# Fitting a helical minibinder to UreE

A tryptophan on a loop, followed directly by two arginines, marks one end of a site on the urease accessory protein UreE. Across the rest of the site, charged side chains mingle with histidines and a small nonpolar patch. Every structure and outcome described here was predicted by computation, and none was measured in an assay.

Target sequence: MSQPPAPRALTLDPLTGPAADSLSLPYEGRWRRRGLLTTDAGEEILLDLPEAAELAEGLALTLADGRRVALRAAPEPLAEARAPDAAGLARLAWHVGNRHTPCEVQADRLLIRRDHVLEHMLEHLGARVAHVEEPFRPEGGAYGHGRTHGHSHGHDPHHDPDAHMRDPA

Starting binder, 67 residues: PDEKELRHHEAKMQQADAQFGDRLQDLAMALRAGSSREYIEAVVKMLILQSERYAKYARLFLEELRA

Modelled complex:
Amino acid sequence: MSQPPAPRALTLDPLTGPAADSLSLPYEGRWRRRGLLTTDAGEEILLDLPEAAELAEGLALTLADGRRVALRAAPEPLAEARAPDAAGLARLAWHVGNRHTPCEVQADRLLIRRDHVLEHMLEHLGARVAHVEEPFRPEGGAYGHGRTHGHSHGHDPHHDPDAHMRDPA
Amino acid sequence: PDEKELRHHEAKMQQADAQFGDRLQDLAMALRAGSSREYIEAVVKMLILQSERYAKYARLFLEELRA
Repeated sequence: MSQPPAPRALTLDPLTGPAADSLSLPYEGRWRRRGLLTTDAGEEILLDLPEAAELAEGLALTLADGRRVALRAAPEPLAEARAPDAAGLARLAWHVGNRHTPCEVQADRLLIRRDHVLEHMLEHLGARVAHVEEPFRPEGGAYGHGRTHGHSHGHDPHHDPDAHMRDPA
Repeated sequence: PDEKELRHHEAKMQQADAQFGDRLQDLAMALRAGSSREYIEAVVKMLILQSERYAKYARLFLEELRA
């Protein structure tokens, strides 16, 4: 007998309670609409969302059978940068942003995906750089869900100059 | 075609283009400063990577446009 077809994941919803399974994705894998994915417990599911979306932590996929699969950020290779004080850290963040680079800003460090050229720049600016393997949750824009850069969200859904803010390289 | 996918791919192309420009400026500065061969090589490898990313997202854009 053939195996049963993969259950379909039809919606992406806020995670409001415990889920029996999860799906861990690195940064580059989080924007999706359709496709075959393997959950952390090893179950194959067929993603079939009504529109493409970011599969972000805090959300869950709801399967057609009602089960919920929590989304998680998979650990991935990153560079962390630290500075002697808050002003130094802010200066580092400004330079990373000025180079169009996804950056997670924390109180005492920055995280970027590993990049020899940017790591060299950060060290030149006085950062202490180390390599870590951790979940990556880079900054969004200013006006979306608090992390988009755009100011043109107005009344024209066909013109979204801020589309790139949700998917840094 | 899915409008969100088209805008996403276009935004990713724009980002790759911007990062290519950043690395090209880095190369110019590194050559003027006499930076190490190892560093210059790393900058050029990143230029190649951003070009490949641009091409990837352009192909995905075309694929979605034809859907």

The binder's first helix ran from target Trp31 to target Arg99 and His100, while its second lay against target Val117 and His120. Each variant was made from, and compared with, the working design, meaning the best so far.

## 1. Asp26→Glu

Asp26→Glu scored below the starting design, which was kept. Binder Asp26, in the first helix, had formed a salt bridge with target Arg99. Glutamate carries the same charge one methylene farther out, so reach may have mattered, although the variant could not be placed reliably on the target.

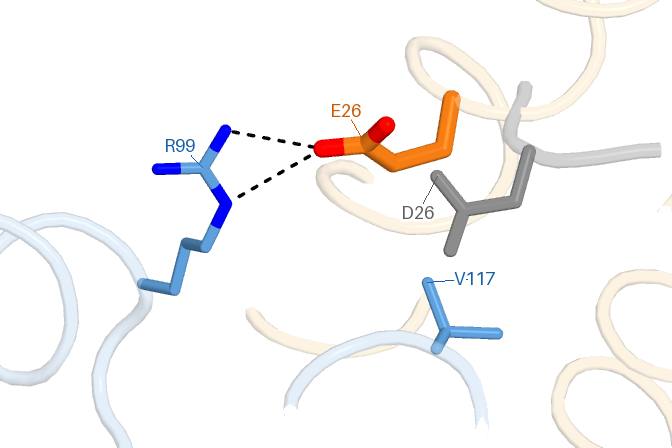
Asp26→Glu with target Arg99 and Val117, showing the old side chain in gray, the new one in orange and target residues in blue. In every panel, a dashed line is a polar contact in that particular model; the description keeps to bonds found in a majority of the models.

## 2. Arg23→Tyr and Val43→Leu

Together, Arg23→Tyr and Val43→Leu were predicted to be harmless but no better, and the pair was not kept. Binder Arg23, in the first helix, had rested on target Val117 with its positive charge close to target Arg99. Tyrosine lay against both and hydrogen-bonded to target Asp115. In the second helix, binder Leu43 still met target Val117, but the binder shifted and its Tyr39 lost contact with that valine. Gains and losses may have cancelled.

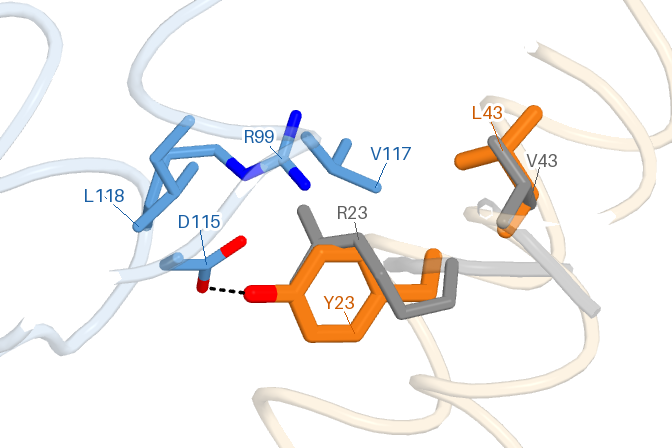
Arg23→Tyr and Val43→Leu with target Arg99, Asp115, Val117 and Leu118.

## 3. Arg23→Tyr and Arg53→Glu

With Arg23→Tyr and Arg53→Glu, the binder was predicted to bind far more tightly, and it became the working design. Binder Tyr23 made the same contacts as in design 2. As the binder shifted, its Asp22 gained a salt bridge with target Arg99, its Gln19 a hydrogen bond to target Thr101, and its Met46 contact with target Asp115.

Relief of repulsion beside target Arg99 is a plausible reason. In the second helix, binder Arg53 had only grazed target Glu28, and glutamate there brought like charges together, which suggests no local benefit. Still, neither replacement was tried alone, so the credit belongs to the pair.

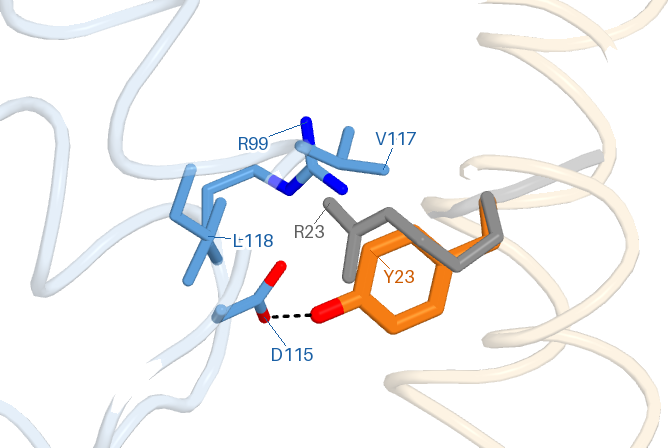
Arg23→Tyr with target Arg99, Asp115, Val117 and Leu118.

## 4. Glu3→Leu

Glu3→Leu scored about level with the working design and was set aside. Binder Glu3, at the start of the first helix, had no lasting partner, and leucine only brushed target Asp167. A nonpolar side chain probably offered little with so little surface to cover.

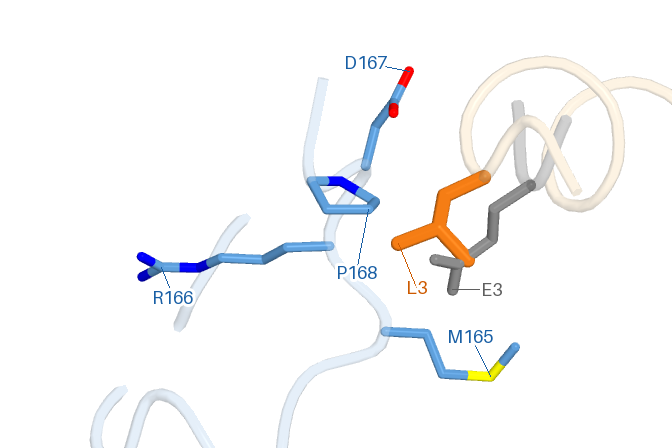
Glu3→Leu with target Met165, Arg166, Asp167 and Pro168.

## 5. Arg7→Glu

The charge reversal Arg7→Glu was predicted to be harmless, without gain, and was not adopted. Binder Arg7, in the first helix, had just reached target His153, while glutamate held no consistent contact. The binder moved and its Asp22 lost the salt bridge with target Arg99. The contacts do not explain why that loss was tolerated.

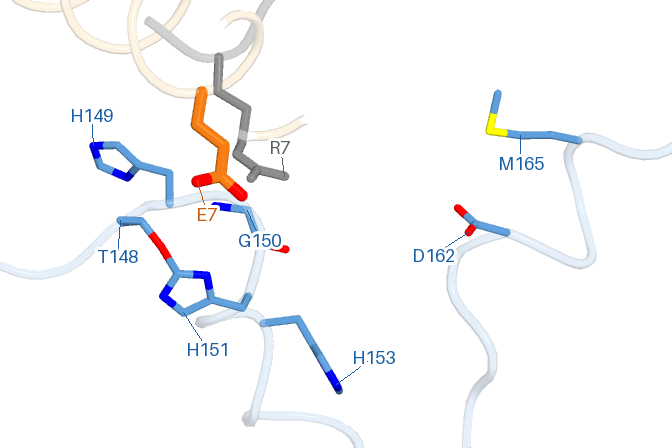
Arg7→Glu with target residues including His151, His153 and Asp162.

## 6. Tyr57→Lys

Tyr57→Lys scored far below the working design and was dropped. Binder Tyr57, in the second helix, had hydrogen-bonded to target Glu28. Lysine could in principle pair with that acid, but no dependable model of the complex emerged. The aromatic ring may have supplied shape or support that a flexible chain could not.

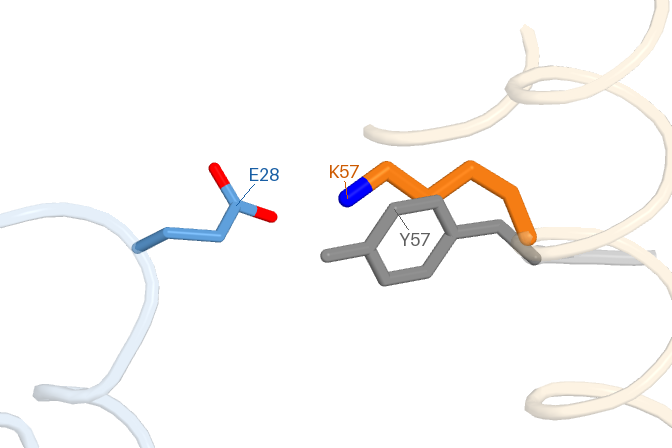
Tyr57→Lys with target Glu28, the variant overlaid on the earlier design's pose.

## 7. Glu3→Ile and Asp22→Asn

The design carrying Glu3→Ile and Asp22→Asn was predicted to bind far more weakly and was discarded. Binder position 3 had no stable partner before or after. Binder Asp22, in the first helix, had made a salt bridge with target Arg99 and a hydrogen bond to target His100. Neutral asparagine lost both, though it stayed against the arginine and bonded to its backbone. Binder Ala18 also left target His100, and binder Gln19 lost its bond to target Thr101. The missing charge at position 22 was the likelier cause, but this pair could not establish that.

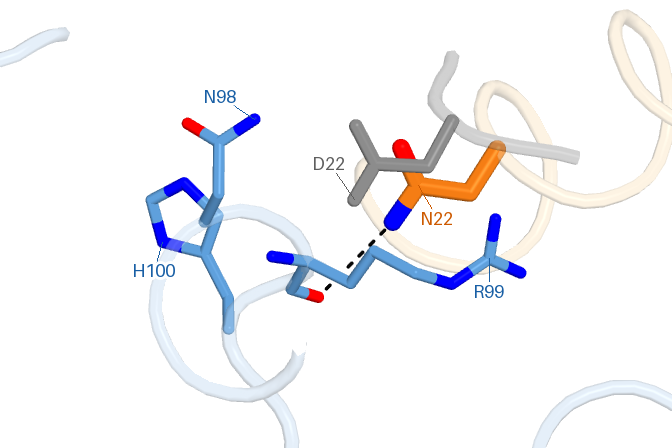
Asp22→Asn with target Asn98, Arg99 and His100.

## 8. Lys12→Arg

Lys12→Arg was predicted to be helpful and joined the working design. Binder Lys12, in the first helix, had scarcely reached target Glu28, whereas arginine formed a salt bridge with it. The longer side chain ends in a flat guanidinium group that suits a carboxylate. This apparently outweighed its nearness to positive target Arg113 and the loss of binder Gln19's bond to the backbone of target His100.

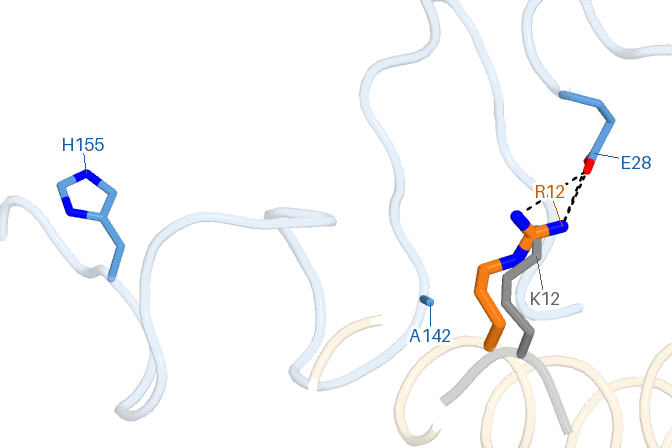
Lys12→Arg with target Glu28, Ala142 and His155.

## 9. Ala11→Tyr and Asp22→Ser

Ala11→Tyr with Asp22→Ser scored below the working design, which stood. Neither residue at binder position 11, in the first helix, engaged the target steadily. Binder Ser22 still touched target Arg99 but lacked the salt bridge and the hydrogen bond to target His100, and the bonding of binder Gln15 and Gln19 was disturbed. Losing the carboxylate again seemed the likelier explanation.

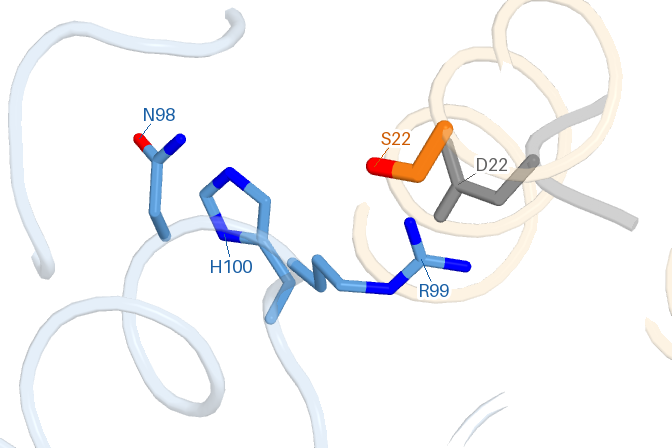
Asp22→Ser with target Asn98, Arg99 and His100.

## 10. Arg12→Lys and Gln15→Asn

Combining Arg12→Lys with Gln15→Asn was predicted to be very harmful, and neither was kept. Lysine gave up the salt bridge with target Glu28 and merely skimmed target Tyr27. One helical turn along, binder Gln15 had hydrogen-bonded to the backbone of target His100, which asparagine hardly reached. Design 8 suggests that the lysine accounted for some of the loss, and the shorter amide may have added to it.

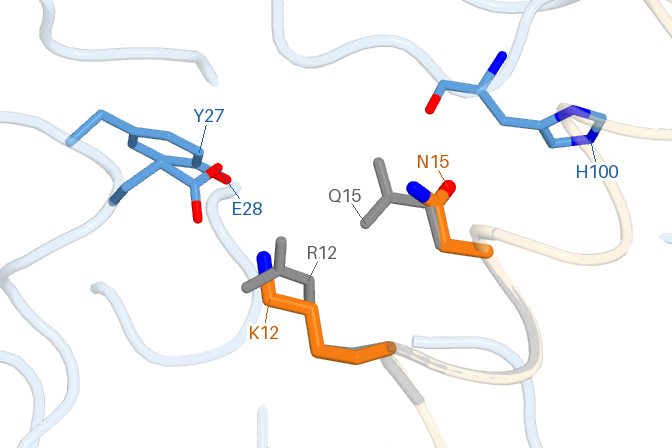
Gln15→Asn and Arg12→Lys with target Tyr27, Glu28 and His100, the old binder overlaid on the new pose.

## 11. Ala18→His and Tyr23→Asp

The first-helix replacements Ala18→His and Tyr23→Asp scored far below the working design and were rejected. Binder Ala18 had sat against target His100, while binder Tyr23 bonded to target Asp115 and covered target Val117. The variant's placement was too uncertain to read contacts from. Histidine may have crowded the interface, or aspartate may have been repelled by target Asp115.

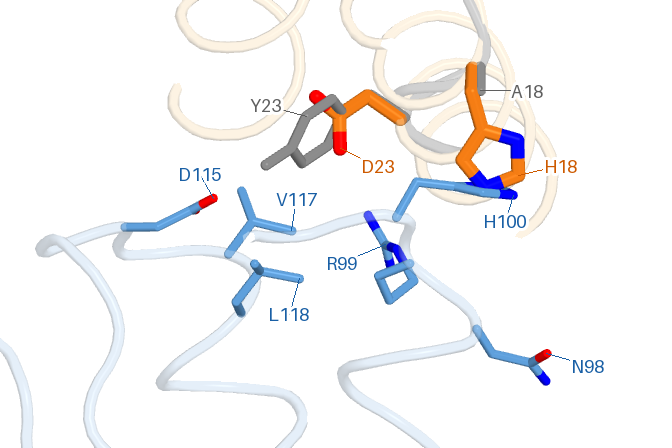
Ala18→His and Tyr23→Asp with target Arg99, His100, Asp115 and Val117, the variant overlaid on the earlier design's pose.

## 12. Arg7→Tyr and Val43→Ser

Much weaker binding was predicted for Arg7→Tyr with Val43→Ser, so the working design stayed. Binder Arg7 had no regular partner, but binder Val43 had nestled against target Val117. Putting a small polar serine into that nonpolar contact is the more obvious suspect. However, the variant gave no trustworthy arrangement, and the tyrosine could not be ruled out.

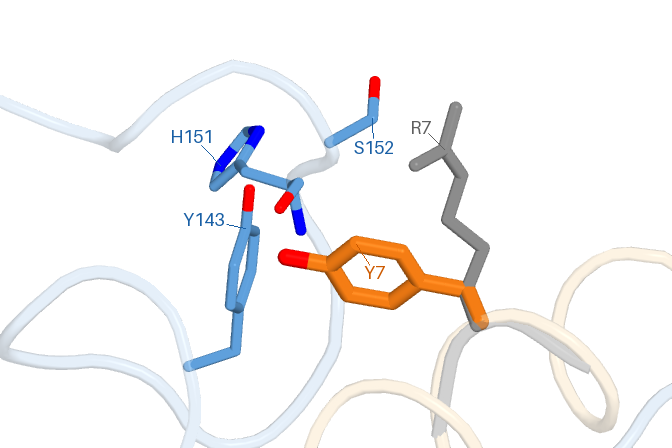
Arg7→Tyr with target Tyr143, His151 and Ser152, the variant overlaid on the earlier design's pose.

## 13. Asp22→Asn

On its own, Asp22→Asn scored far below the working design and was not retained. Asparagine again traded the salt bridge with target Arg99 and the bond to target His100 for a bond to the arginine's backbone. Binder Ala18 and Gln19 both came away from target His100. Because asparagine is nearly the size of aspartate, the result points to the carboxylate, which may also have held neighbouring contacts in register.

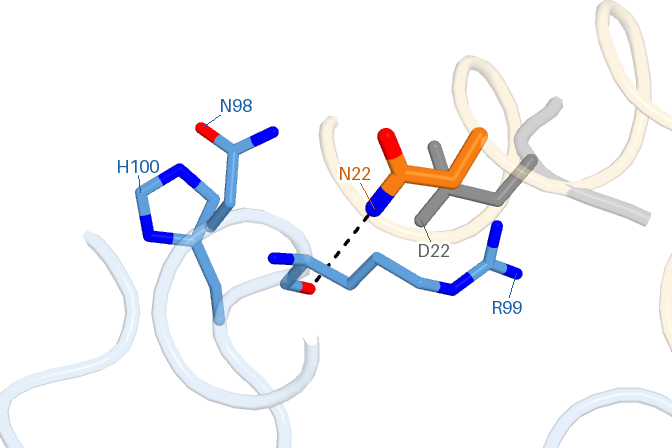
Asp22→Asn with target Asn98, Arg99 and His100.

## 14. Ala18→Glu

Ala18→Glu was predicted to be strongly harmful and was left behind. Glutamate lay against target His100, as alanine had, and the shifted binder even gained contacts, including one between its Arg12 and target Tyr143. The contacts therefore do not explain the loss. A need for a small side chain here would fit both this result and design 11.

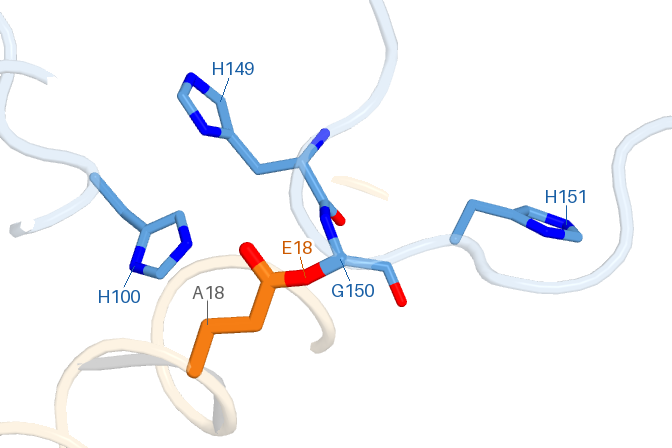
Ala18→Glu with target His100, His149, Gly150 and His151, the old binder overlaid on the new pose.

## 15. Glu5→Trp and Met46→Gln

Glu5→Trp with Met46→Gln scored above the working design, and both were carried forward. Binder Glu5, early in the first helix, had hydrogen-bonded to target Trp31 and touched target Ala52. Tryptophan spread across target Trp31, Arg32, Arg33, Ala52 and Arg166, and an indole ring suits such aromatic and cationic neighbours. In the second helix, binder Met46 had leaned on target Asp115, which glutamine only grazed. The broader tryptophan contact is the likelier source of the gain, though it was not isolated.

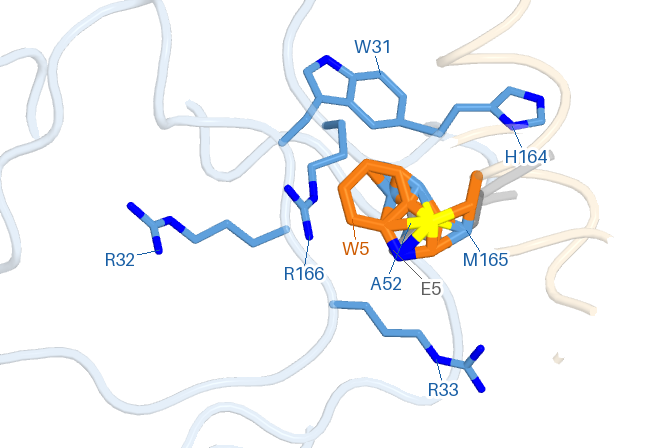
Glu5→Trp with target Trp31, Arg32, Arg33, Ala52 and Arg166.

## 16. Leu6→Pro and Tyr57→Glu

With Leu6→Pro and Tyr57→Glu, the binder was predicted to bind far more weakly, and the pair was dropped. Binder Tyr57 by now lay only lightly against target Glu28 and Arg166, and binder Leu6 had no persistent contact. Neither new residue engaged the target steadily, and the binder sat differently on it. Proline may have distorted the first helix, or glutamate may have been repelled by target Glu28.

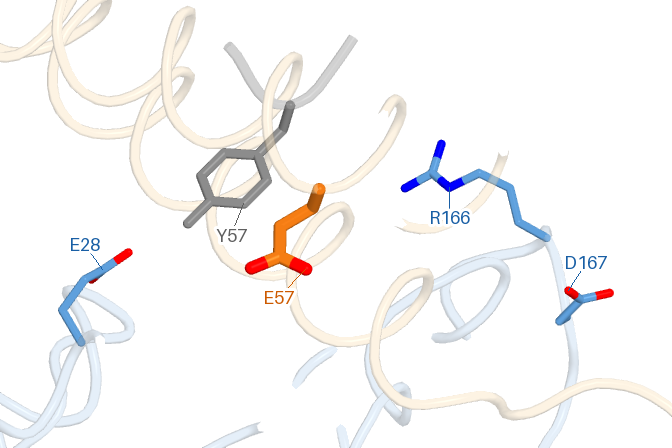
Tyr57→Glu with target Glu28, Arg166 and Asp167.

## What UreE wants from a binder

Design 15 was the best overall and scored far above the start, with a confidently predicted interface. It carried Glu5→Trp, Lys12→Arg, Arg23→Tyr, Met46→Gln and Arg53→Glu.

Final sequence: PDEKWLRHHEARMQQADAQFGDYLQDLAMALRAGSSREYIEAVVKQLILQSEEYAKYARLFLEELRA

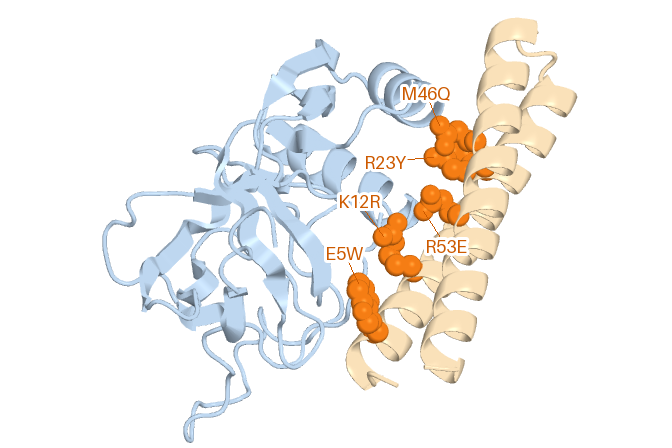
The whole final complex, with the target in pale blue, the binder in pale orange and side chains that differ from the start as orange spheres.

The predictions favored charges of suitable sign and reach along the binder's first helix: aspartates at 22 and 26 facing target Arg99, and arginine at 12 facing target Glu28. Beside target His100, they favored a small alanine at binder position 18 and probably glutamine at 15.

On evidence from paired replacements only, they also favored binder Trp5 against the target's Trp31 loop, binder Tyr23 between target Asp115 and Val117, and nonpolar binder Val43 against that same valine. Binder Asp2, Lys4, Gln19 and Tyr39 made further contacts but were never varied, while position 3 tolerated leucine and position 7 glutamate.

In the binder, the predictions argued against neutralizing Asp22, lengthening Asp26, enlarging Ala18 or exchanging Tyr57 for a charged residue. Less certainly, they disfavored aspartate at 23, serine at 43 and proline within the first helix.